# Reading a nanobody interface against a RelE/ParE family toxin

The starting design is a 126-residue nanobody (VHH) with no reliably predicted way of sitting on its target, a type II toxin-antitoxin system RelE/ParE family toxin from Phenylobacterium sp. Every structure and effect described here is a computed prediction, with no input from binding measurements.

Target sequence, possibly one domain of the protein: MKVIWASSARDDVNSIVLHIAEDNVDAALRMGDRIESAVGRLDSISLRTRRGRVDGTRELVVTGTPYVVVLAITDDVVGVVRVLHGAQAWPPQGS

Starting design: QVQLQESGGGLVQAGGSLRLSCAASGGTSNILRMAWFRQAPGKAREFAAGITIKKGKTDYEDSVKGRFTISRDNAKNTMYLQMNSLKPEDTAVYYCAAIVASPSSSTGLVRMEAYWGKGTQVTVSS

Structure prediction before any mutation:
Amino acid sequence: MKVIWASSARDDVNSIVLHIAEDNVDAALRMGDRIESAVGRLDSISLRTRRGRVDGTRELVVTGTPYVVVLAITDDVVGVVRVLHGAQAWPPQGS
Amino acid sequence: QVQLQESGGGLVQAGGSLRLSCAASGGTSNILRMAWFRQAPGKAREFAAGITIKKGKTDYEDSVKGRFTISRDNAKNTMYLQMNSLKPEDTAVYYCAAIVASPSSSTGLVRMEAYWGKGTQVTVSS
Repeated sequence: MKVIWASSARDDVNSIVLHIAEDNVDAALRMGDRIESAVGRLDSISLRTRRGRVDGTRELVVTGTPYVVVLAITDDVVGVVRVLHGAQAWPPQGS
Repeated sequence: QVQLQESGGGLVQAGGSLRLSCAASGGTSNILRMAWFRQAPGKAREFAAGITIKKGKTDYEDSVKGRFTISRDNAKNTMYLQMNSLKPEDTAVYYCAAIVASPSSSTGLVRMEAYWGKGTQVTVSS
């Protein structure tokens, strides 16, 4: 399966990494690597996701971090939609 | 590209003081951290002091802690290293380094790259 990062998910990760880097650049690098690696391992271990809060999505908890990756999985593609802090509201409230 | 220019190196007697400067130019808005490294003859380059740009958080290698002070002037994009109580063991070429954030061409995720100055010689005589 191919992993594709939506622009929203790239923005989420980049915001996380840049925020951590304000205090500790090495920690920021390690966190970025952990998130990317957790997603990259999905090709090998599909049991690490759960049904997402939004219909048609799955969620991956990044072990040892407060972050959750929101996934949209189709036939041959794993789409990375968002990367959220576990305390963040999801989905966004429209009504 | 970020360009780094060191200055302030020279010859000083043991117990003396020296202030190094590193001026950054080019895409400086993406610099996350600046640091000083040093390399004594025949030795590996080693970290001496670093500072994060937004919060100004500093860190030091143990052998310089209490003697060296890193600081930054935000308006001038210039980092300083105040070196006090200098010892002959501090003799080295001092390099300015900047860690810069840029998006990866393949993923668009942030990657971090190091940029280096040409170095400035510090010689501490006994």

Residues are numbered sequentially along each chain, not by an antibody scheme. All mutations are in the binder. Each variant is built on and compared with the reference, meaning the best design so far, which is initially the starting design.

## Across the three CDR loops

Q: What happens with T52Q in CDR2 and G108L in CDR3?

A: The predicted effect is negative, and the reference stays. A small polar side chain grows longer, and a flexible glycine gains a hydrophobic side chain. Neither design has a dependable pose, so contacts cannot explain the decline.

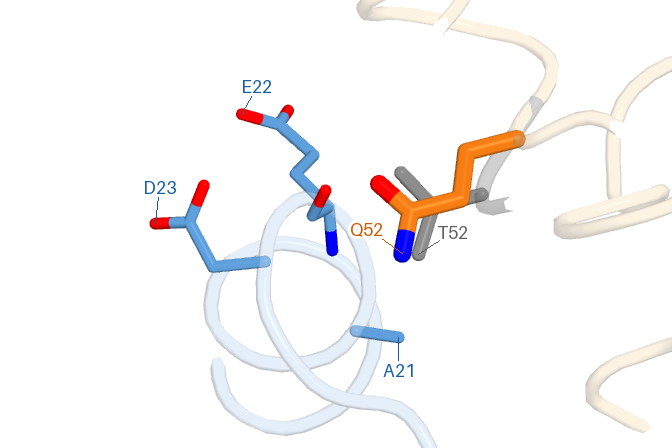
T52Q near target A21, E22 and D23, with the old side chain gray, the new one orange and target residues blue, as in all close-ups. Dashes in these pictures mark polar contacts in a single prediction; a bond that most other predictions lack is treated as absent in the text.

Q: How does the binder fare with T52H in CDR2 and L109G in CDR3?

A: It is predicted to bind more weakly, and both mutations are dropped. The pair adds an imidazole ring to one loop and removes a hydrophobic side chain from another. The pose remains uncertain, and the two effects cannot be separated.

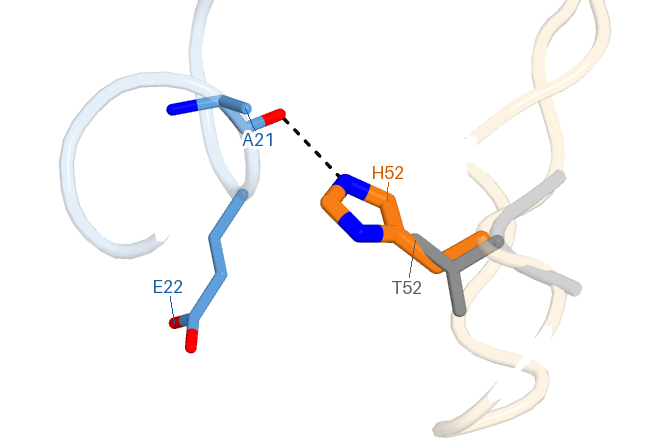
T52H with target A21 and E22, with the old binder laid onto the new pose.

Q: What does R33S in CDR1 do?

A: Predicted binding is essentially unchanged, and R33 stays. Trading a long, positive side chain for a small, neutral one leaves the binder without a settled pose, so this says little about what the position could contribute.

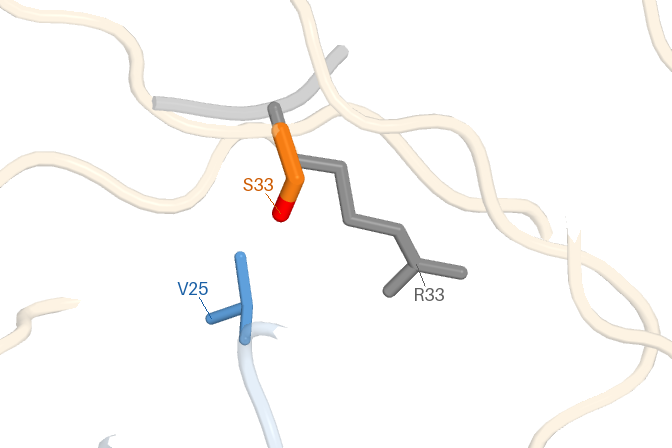
R33S with target V25.

Q: What follows from K55S in CDR2 with V110H in CDR3?

A: The pair has a negative predicted effect and is not kept. One mutation removes a charge, and the other replaces a compact hydrophobic group with a polar ring. No trustworthy contacts are available to explain the result.

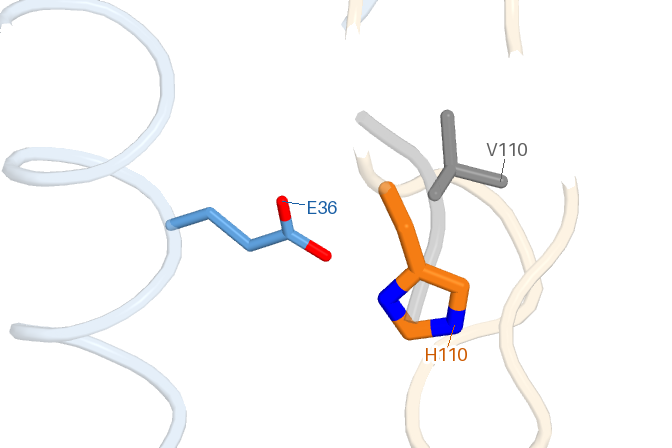
V110H with target E36, with the old binder laid onto the new pose.

Q: What about the adjacent CDR3 mutations T107M and G108D?

A: Weaker binding is predicted, so the starting design remains the reference. Methionine takes away a hydroxyl, while aspartate adds charge and restricts the backbone more than glycine does. With the placement still unresolved, the cause is unknown.

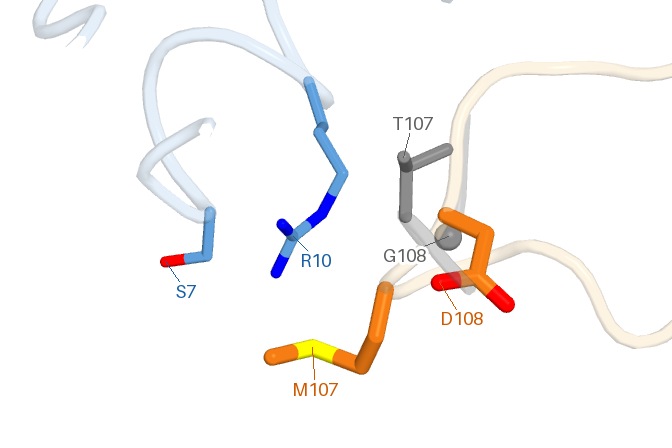
T107M and G108D with target S7 and R10, with the old binder laid onto the new pose.

## Binder position 32 and the CDR3 stretch from 109 to 112

Q: What is the effect of L32Y in CDR1 with M112F in CDR3?

A: The predicted effect is positive, and this variant becomes the reference. A credible pose now appears. Binder Y32 rests against target L18, A21 and E22, while binder F112 covers target V17, A21, V25 and L29.

These residues form a largely hydrophobic, helical surface. Broad, rigid rings plausibly cover it better than leucine and methionine do, particularly around target A21, whose small side chain leaves room for a close approach. The mutations arrive together, so this variant credits neither alone.

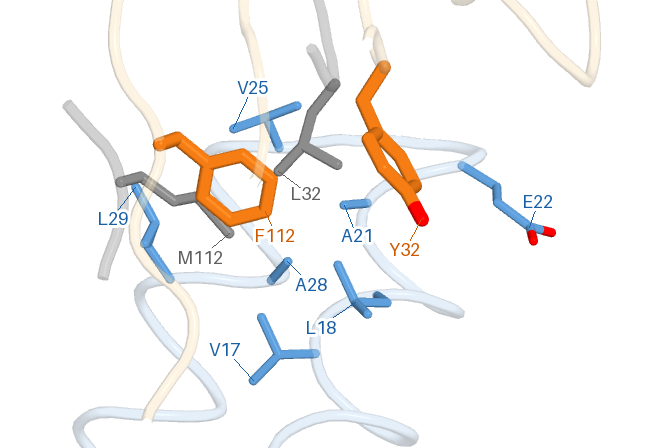
M112F and L32Y with target V17, L18, A21, E22, V25, A28 and L29.

Q: What happens when CDR3 receives L109F and V110R?

A: This variant is predicted to bind more weakly and is set aside. Binder L109 lies against target R10, V13 and E36; phenylalanine keeps those contacts and adds target W5. Binder V110 makes a backbone hydrogen bond to target N14 and touches both N14 and L18. Arginine keeps the interactions with N14 but loses L18. That lost hydrophobic contact may outweigh the added one, although the pair alone cannot establish this.

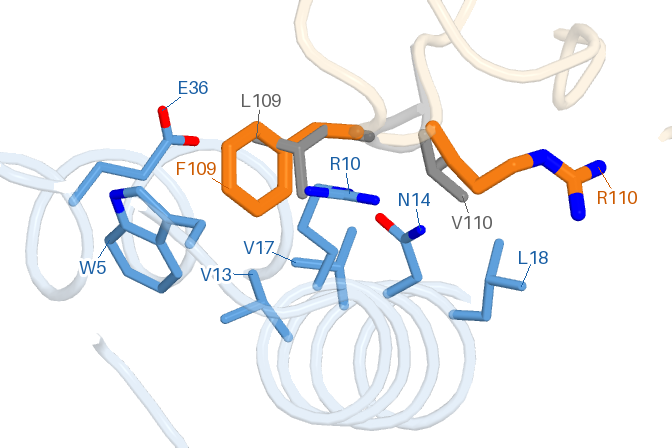
L109F and V110R with target W5, R10, V13, N14, V17, L18 and E36.

Q: How do L109I and V110L perform at the same positions?

A: The predicted effect is strongly negative, and the reference is unchanged. The pose becomes unreliable, so the contacts of binder L109 with target R10, V13 and E36, and of binder V110 with target N14 and L18, can no longer be assigned. Both replacements are hydrophobic, but isoleucine branches closer to the backbone than leucine, and leucine is longer than valine. Shape seems to matter at one or both positions.

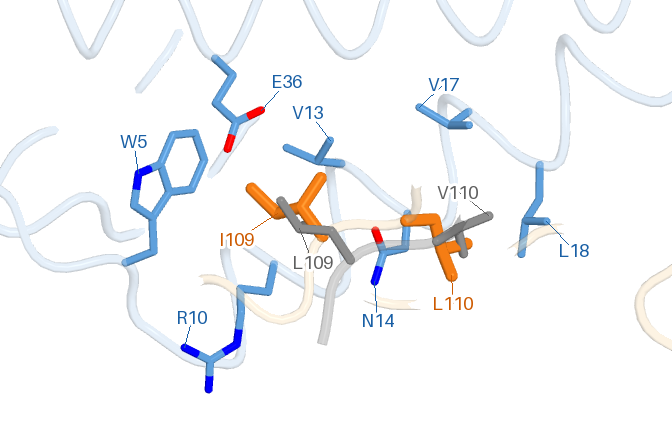
L109I and V110L with target W5, R10, V13, N14, V17, L18 and E36.

Q: What does L109F do by itself?

A: Tighter binding is predicted, and F109 is carried forward. The ring retains leucine's contacts with target R10, V13 and E36 and also reaches W5, on a target strand. The likely benefit is extra buried surface against another aromatic residue. This result also points to V110R as the harmful member of the earlier pair.

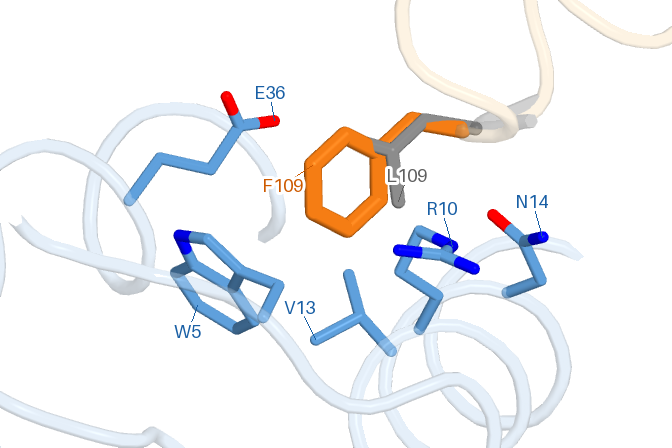
L109F with target W5, R10, V13, N14 and E36.

## CDR2 and its neighboring loops

Q: What comes of K55H in CDR2 together with P103R in CDR3?

A: The binder is predicted to bind more tightly, and both mutations enter the reference. Binder K55 lies against target E22 and D23. Histidine gives up the E22 contact but stays against D23 and forms a hydrogen bond with it. Binder P103 has no consistent target contact, whereas arginine makes a salt bridge with target D11. Each new side chain thus offers an acidic residue a suitable partner, though how they share the gain is unknown.

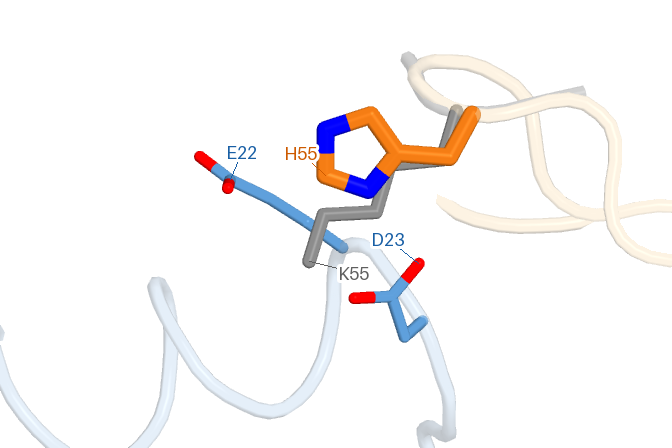
K55H with target E22 and D23.

Q: How does the design respond to Y32L in CDR1 and K57S in CDR2?

A: Much weaker binding is predicted, and neither mutation is kept. Binder Y32 contacts target L18, A21 and E22, but leucine meets only target V25. Binder F112 picks up target A28, suggesting some rearrangement. Binder K57 only grazes target D23, and serine has no lasting contact. Losing the tyrosine looks like the greater cost, although removing a positive charge near an acidic patch could contribute.

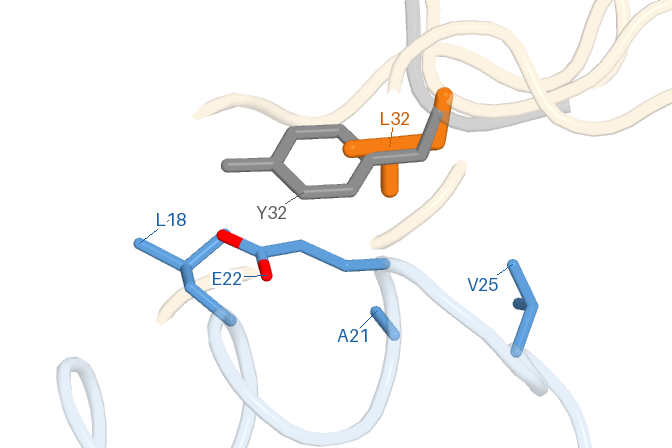
Y32L with target L18, A21, E22 and V25.

Q: What is the outcome of G108L and F112V, both in CDR3?

A: The predicted effect is large and negative, so the reference stands. No dependable pose remains. In the reference, binder G108 hydrogen-bonds through its backbone to target N14, and binder F112 spans target V17, A21, V25 and L29. Leucine could crowd the close backbone approach, and valine is probably too small to cover that patch. Either might account for the loss.

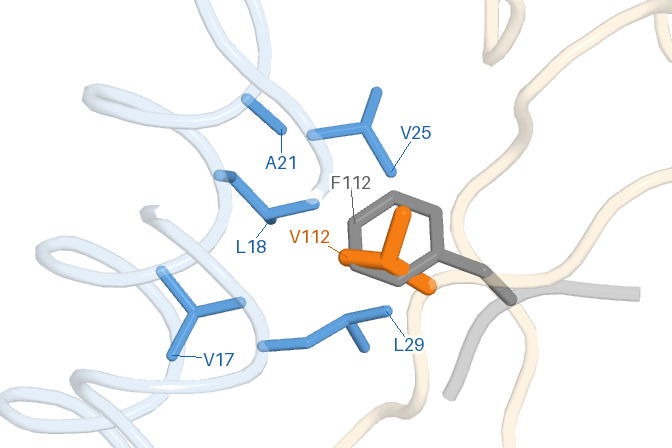
F112V with target V17, L18, A21, V25 and L29.

Q: What do A101Y and F109N do in CDR3?

A: This variant is predicted to bind far more weakly and is discarded. Its placement on the target is uncertain. In the reference, binder A101 just brushes target L18, while binder F109 contacts target W5, R10, V13 and E36. Small, polar asparagine seems a poor substitute for that ring, and tyrosine may not fit in alanine's space. The two explanations cannot be told apart here.

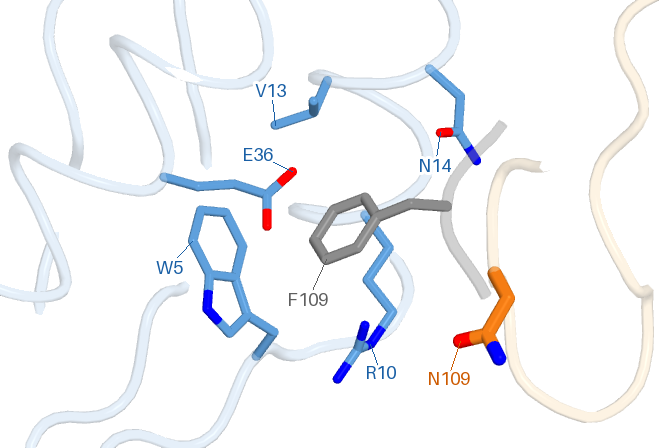
F109N with target W5, R10, V13, N14 and E36, with the variant laid onto the earlier design's pose.

## CDR2 and binder positions 32, 108 and 112

Q: What is the effect of T52V in CDR2?

A: The predicted effect is negative, and T52 stays. The threonine hydrogen-bonds to the backbone of target E22 and sits against target D23, whereas valine makes only faint contact with either. The two side chains are nearly the same shape, with a methyl in place of a hydroxyl, so the lost hydrogen bond is the likely cause.

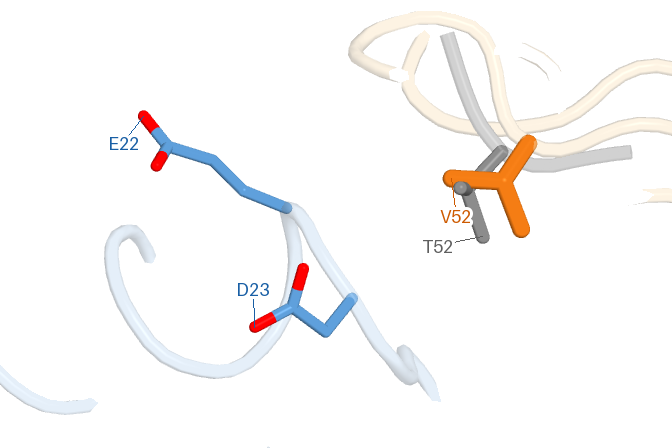
T52V with target E22 and D23.

Q: How does CDR3 respond to G108D with F112Y?

A: A large negative effect is predicted, and both mutations are dropped. The pose is no longer reliable, putting in doubt both the backbone bond from binder 108 to target N14 and the packing of binder 112 on target V17, A21, V25 and L29. Aspartate brings bulk and charge to a close backbone contact, while tyrosine brings a hydroxyl to a nonpolar patch. Both are plausible costs, and neither is isolated.

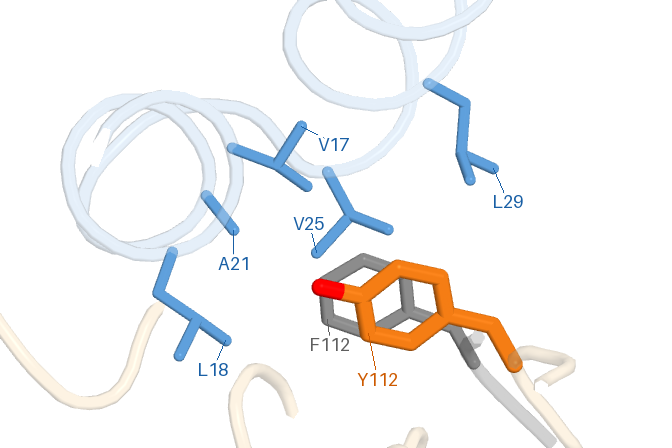
F112Y with target V17, L18, A21, V25 and L29, with the variant laid onto the earlier design's pose.

Q: What does Y32Q in CDR1 do?

A: The binder is predicted to bind much more weakly, so Y32 stays. Tyrosine's packing against target L18, A21 and E22 gives way to glancing contacts with target A21 and V25. This single mutation shows how much the position matters in the model. Glutamine can form hydrogen bonds, but like leucine it lacks a broad ring, which is probably what this surface rewards.

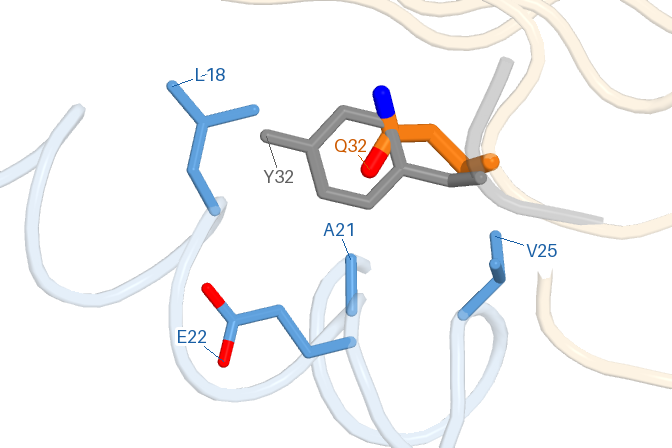
Y32Q with target L18, A21, E22 and V25.

Q: What happens with K54Y in CDR2?

A: The predicted effect is about neutral, and the reference keeps K54. Lysine lies against target E22 and forms a salt bridge with it; tyrosine preserves only the packing. Either the bridge contributes little, as is common for charge pairs exposed to water, or the ring compensates for it.

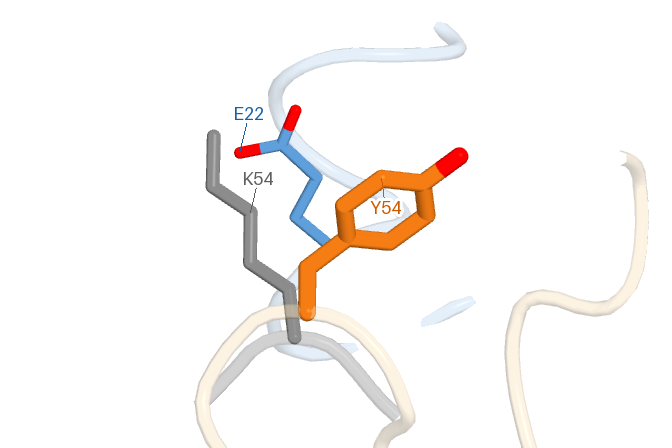
K54Y with target E22.

Q: What results from Y32F in CDR1 combined with F112Y in CDR3?

A: Far weaker binding is predicted, and the reference is retained. Both positions stay aromatic, with a hydroxyl removed from one and added to the other, yet the pose becomes uncertain. The contacts of binder 32 with target L18, A21 and E22, and of binder 112 with target V17, A21, V25 and L29, can no longer be trusted. Both variants containing F112Y fare much worse, which casts suspicion on the added hydroxyl. Neither tests it alone, however, and the hydroxyl of Y32 may also matter.

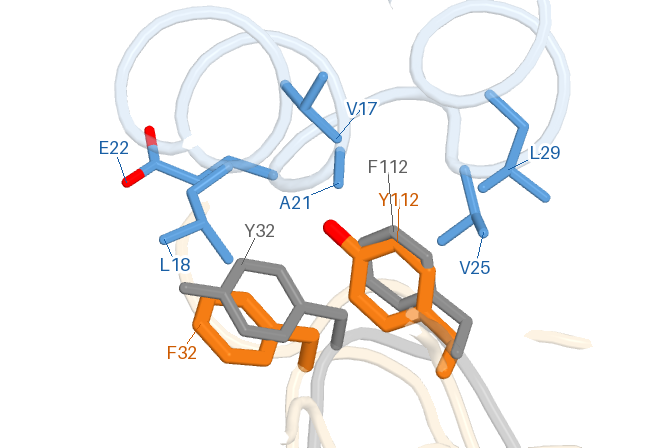
F112Y and Y32F with target V17, L18, A21, E22, V25 and L29.

## The whole interface

The best design carries L32Y, K55H, P103R, L109F and M112F. It is predicted to bind far more tightly than the starting design, with moderate confidence in the modelled interface.

Final design: QVQLQESGGGLVQAGGSLRLSCAASGGTSNIYRMAWFRQAPGKAREFAAGITIKHGKTDYEDSVKGRFTISRDNAKNTMYLQMNSLKPEDTAVYYCAAIVASRSSSTGFVRFEAYWGKGTQVTVSS

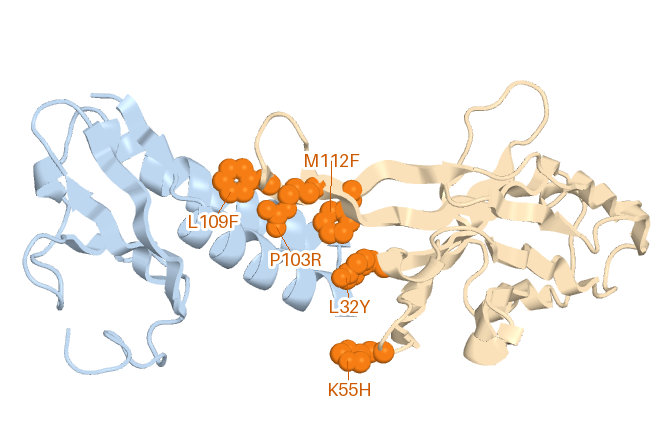
The whole final complex, with the target pale blue, the binder pale orange and side chains that differ from the start shown as orange spheres.

The predictions favor three aromatic binder residues on this mostly helical site. Y32 covers target L18, A21 and E22; F112 covers target V17, A21, V25 and L29; and F109 reaches target W5, R10, V13 and E36. Binder V110 and I99 add smaller hydrophobic contacts with target L18 and V25, respectively.

They also favor close backbone contacts from CDR3, with binder T107 hydrogen-bonding to target R10, and binder G108 and V110 to target N14. Glycine is the safest choice at 108, although every replacement there comes with a second mutation.

At the target's acidic residues, the favored design offers hydrogen-bond donors and positive charge. Binder T52 bonds to the backbone of target E22, binder H55 to target D23, and binder R103 pairs with target D11. Position 54 appears more tolerant, accepting lysine or tyrosine against target E22.

The clearest things to avoid, by these predictions, are glutamine at binder 32, valine in place of the hydroxyl-bearing T52, and arginine at 110. Paired mutations also counsel against leucine at 32, valine or tyrosine at 112, a small polar residue at 109, and the assumption that similar hydrophobic side chains are interchangeable at 109 and 110.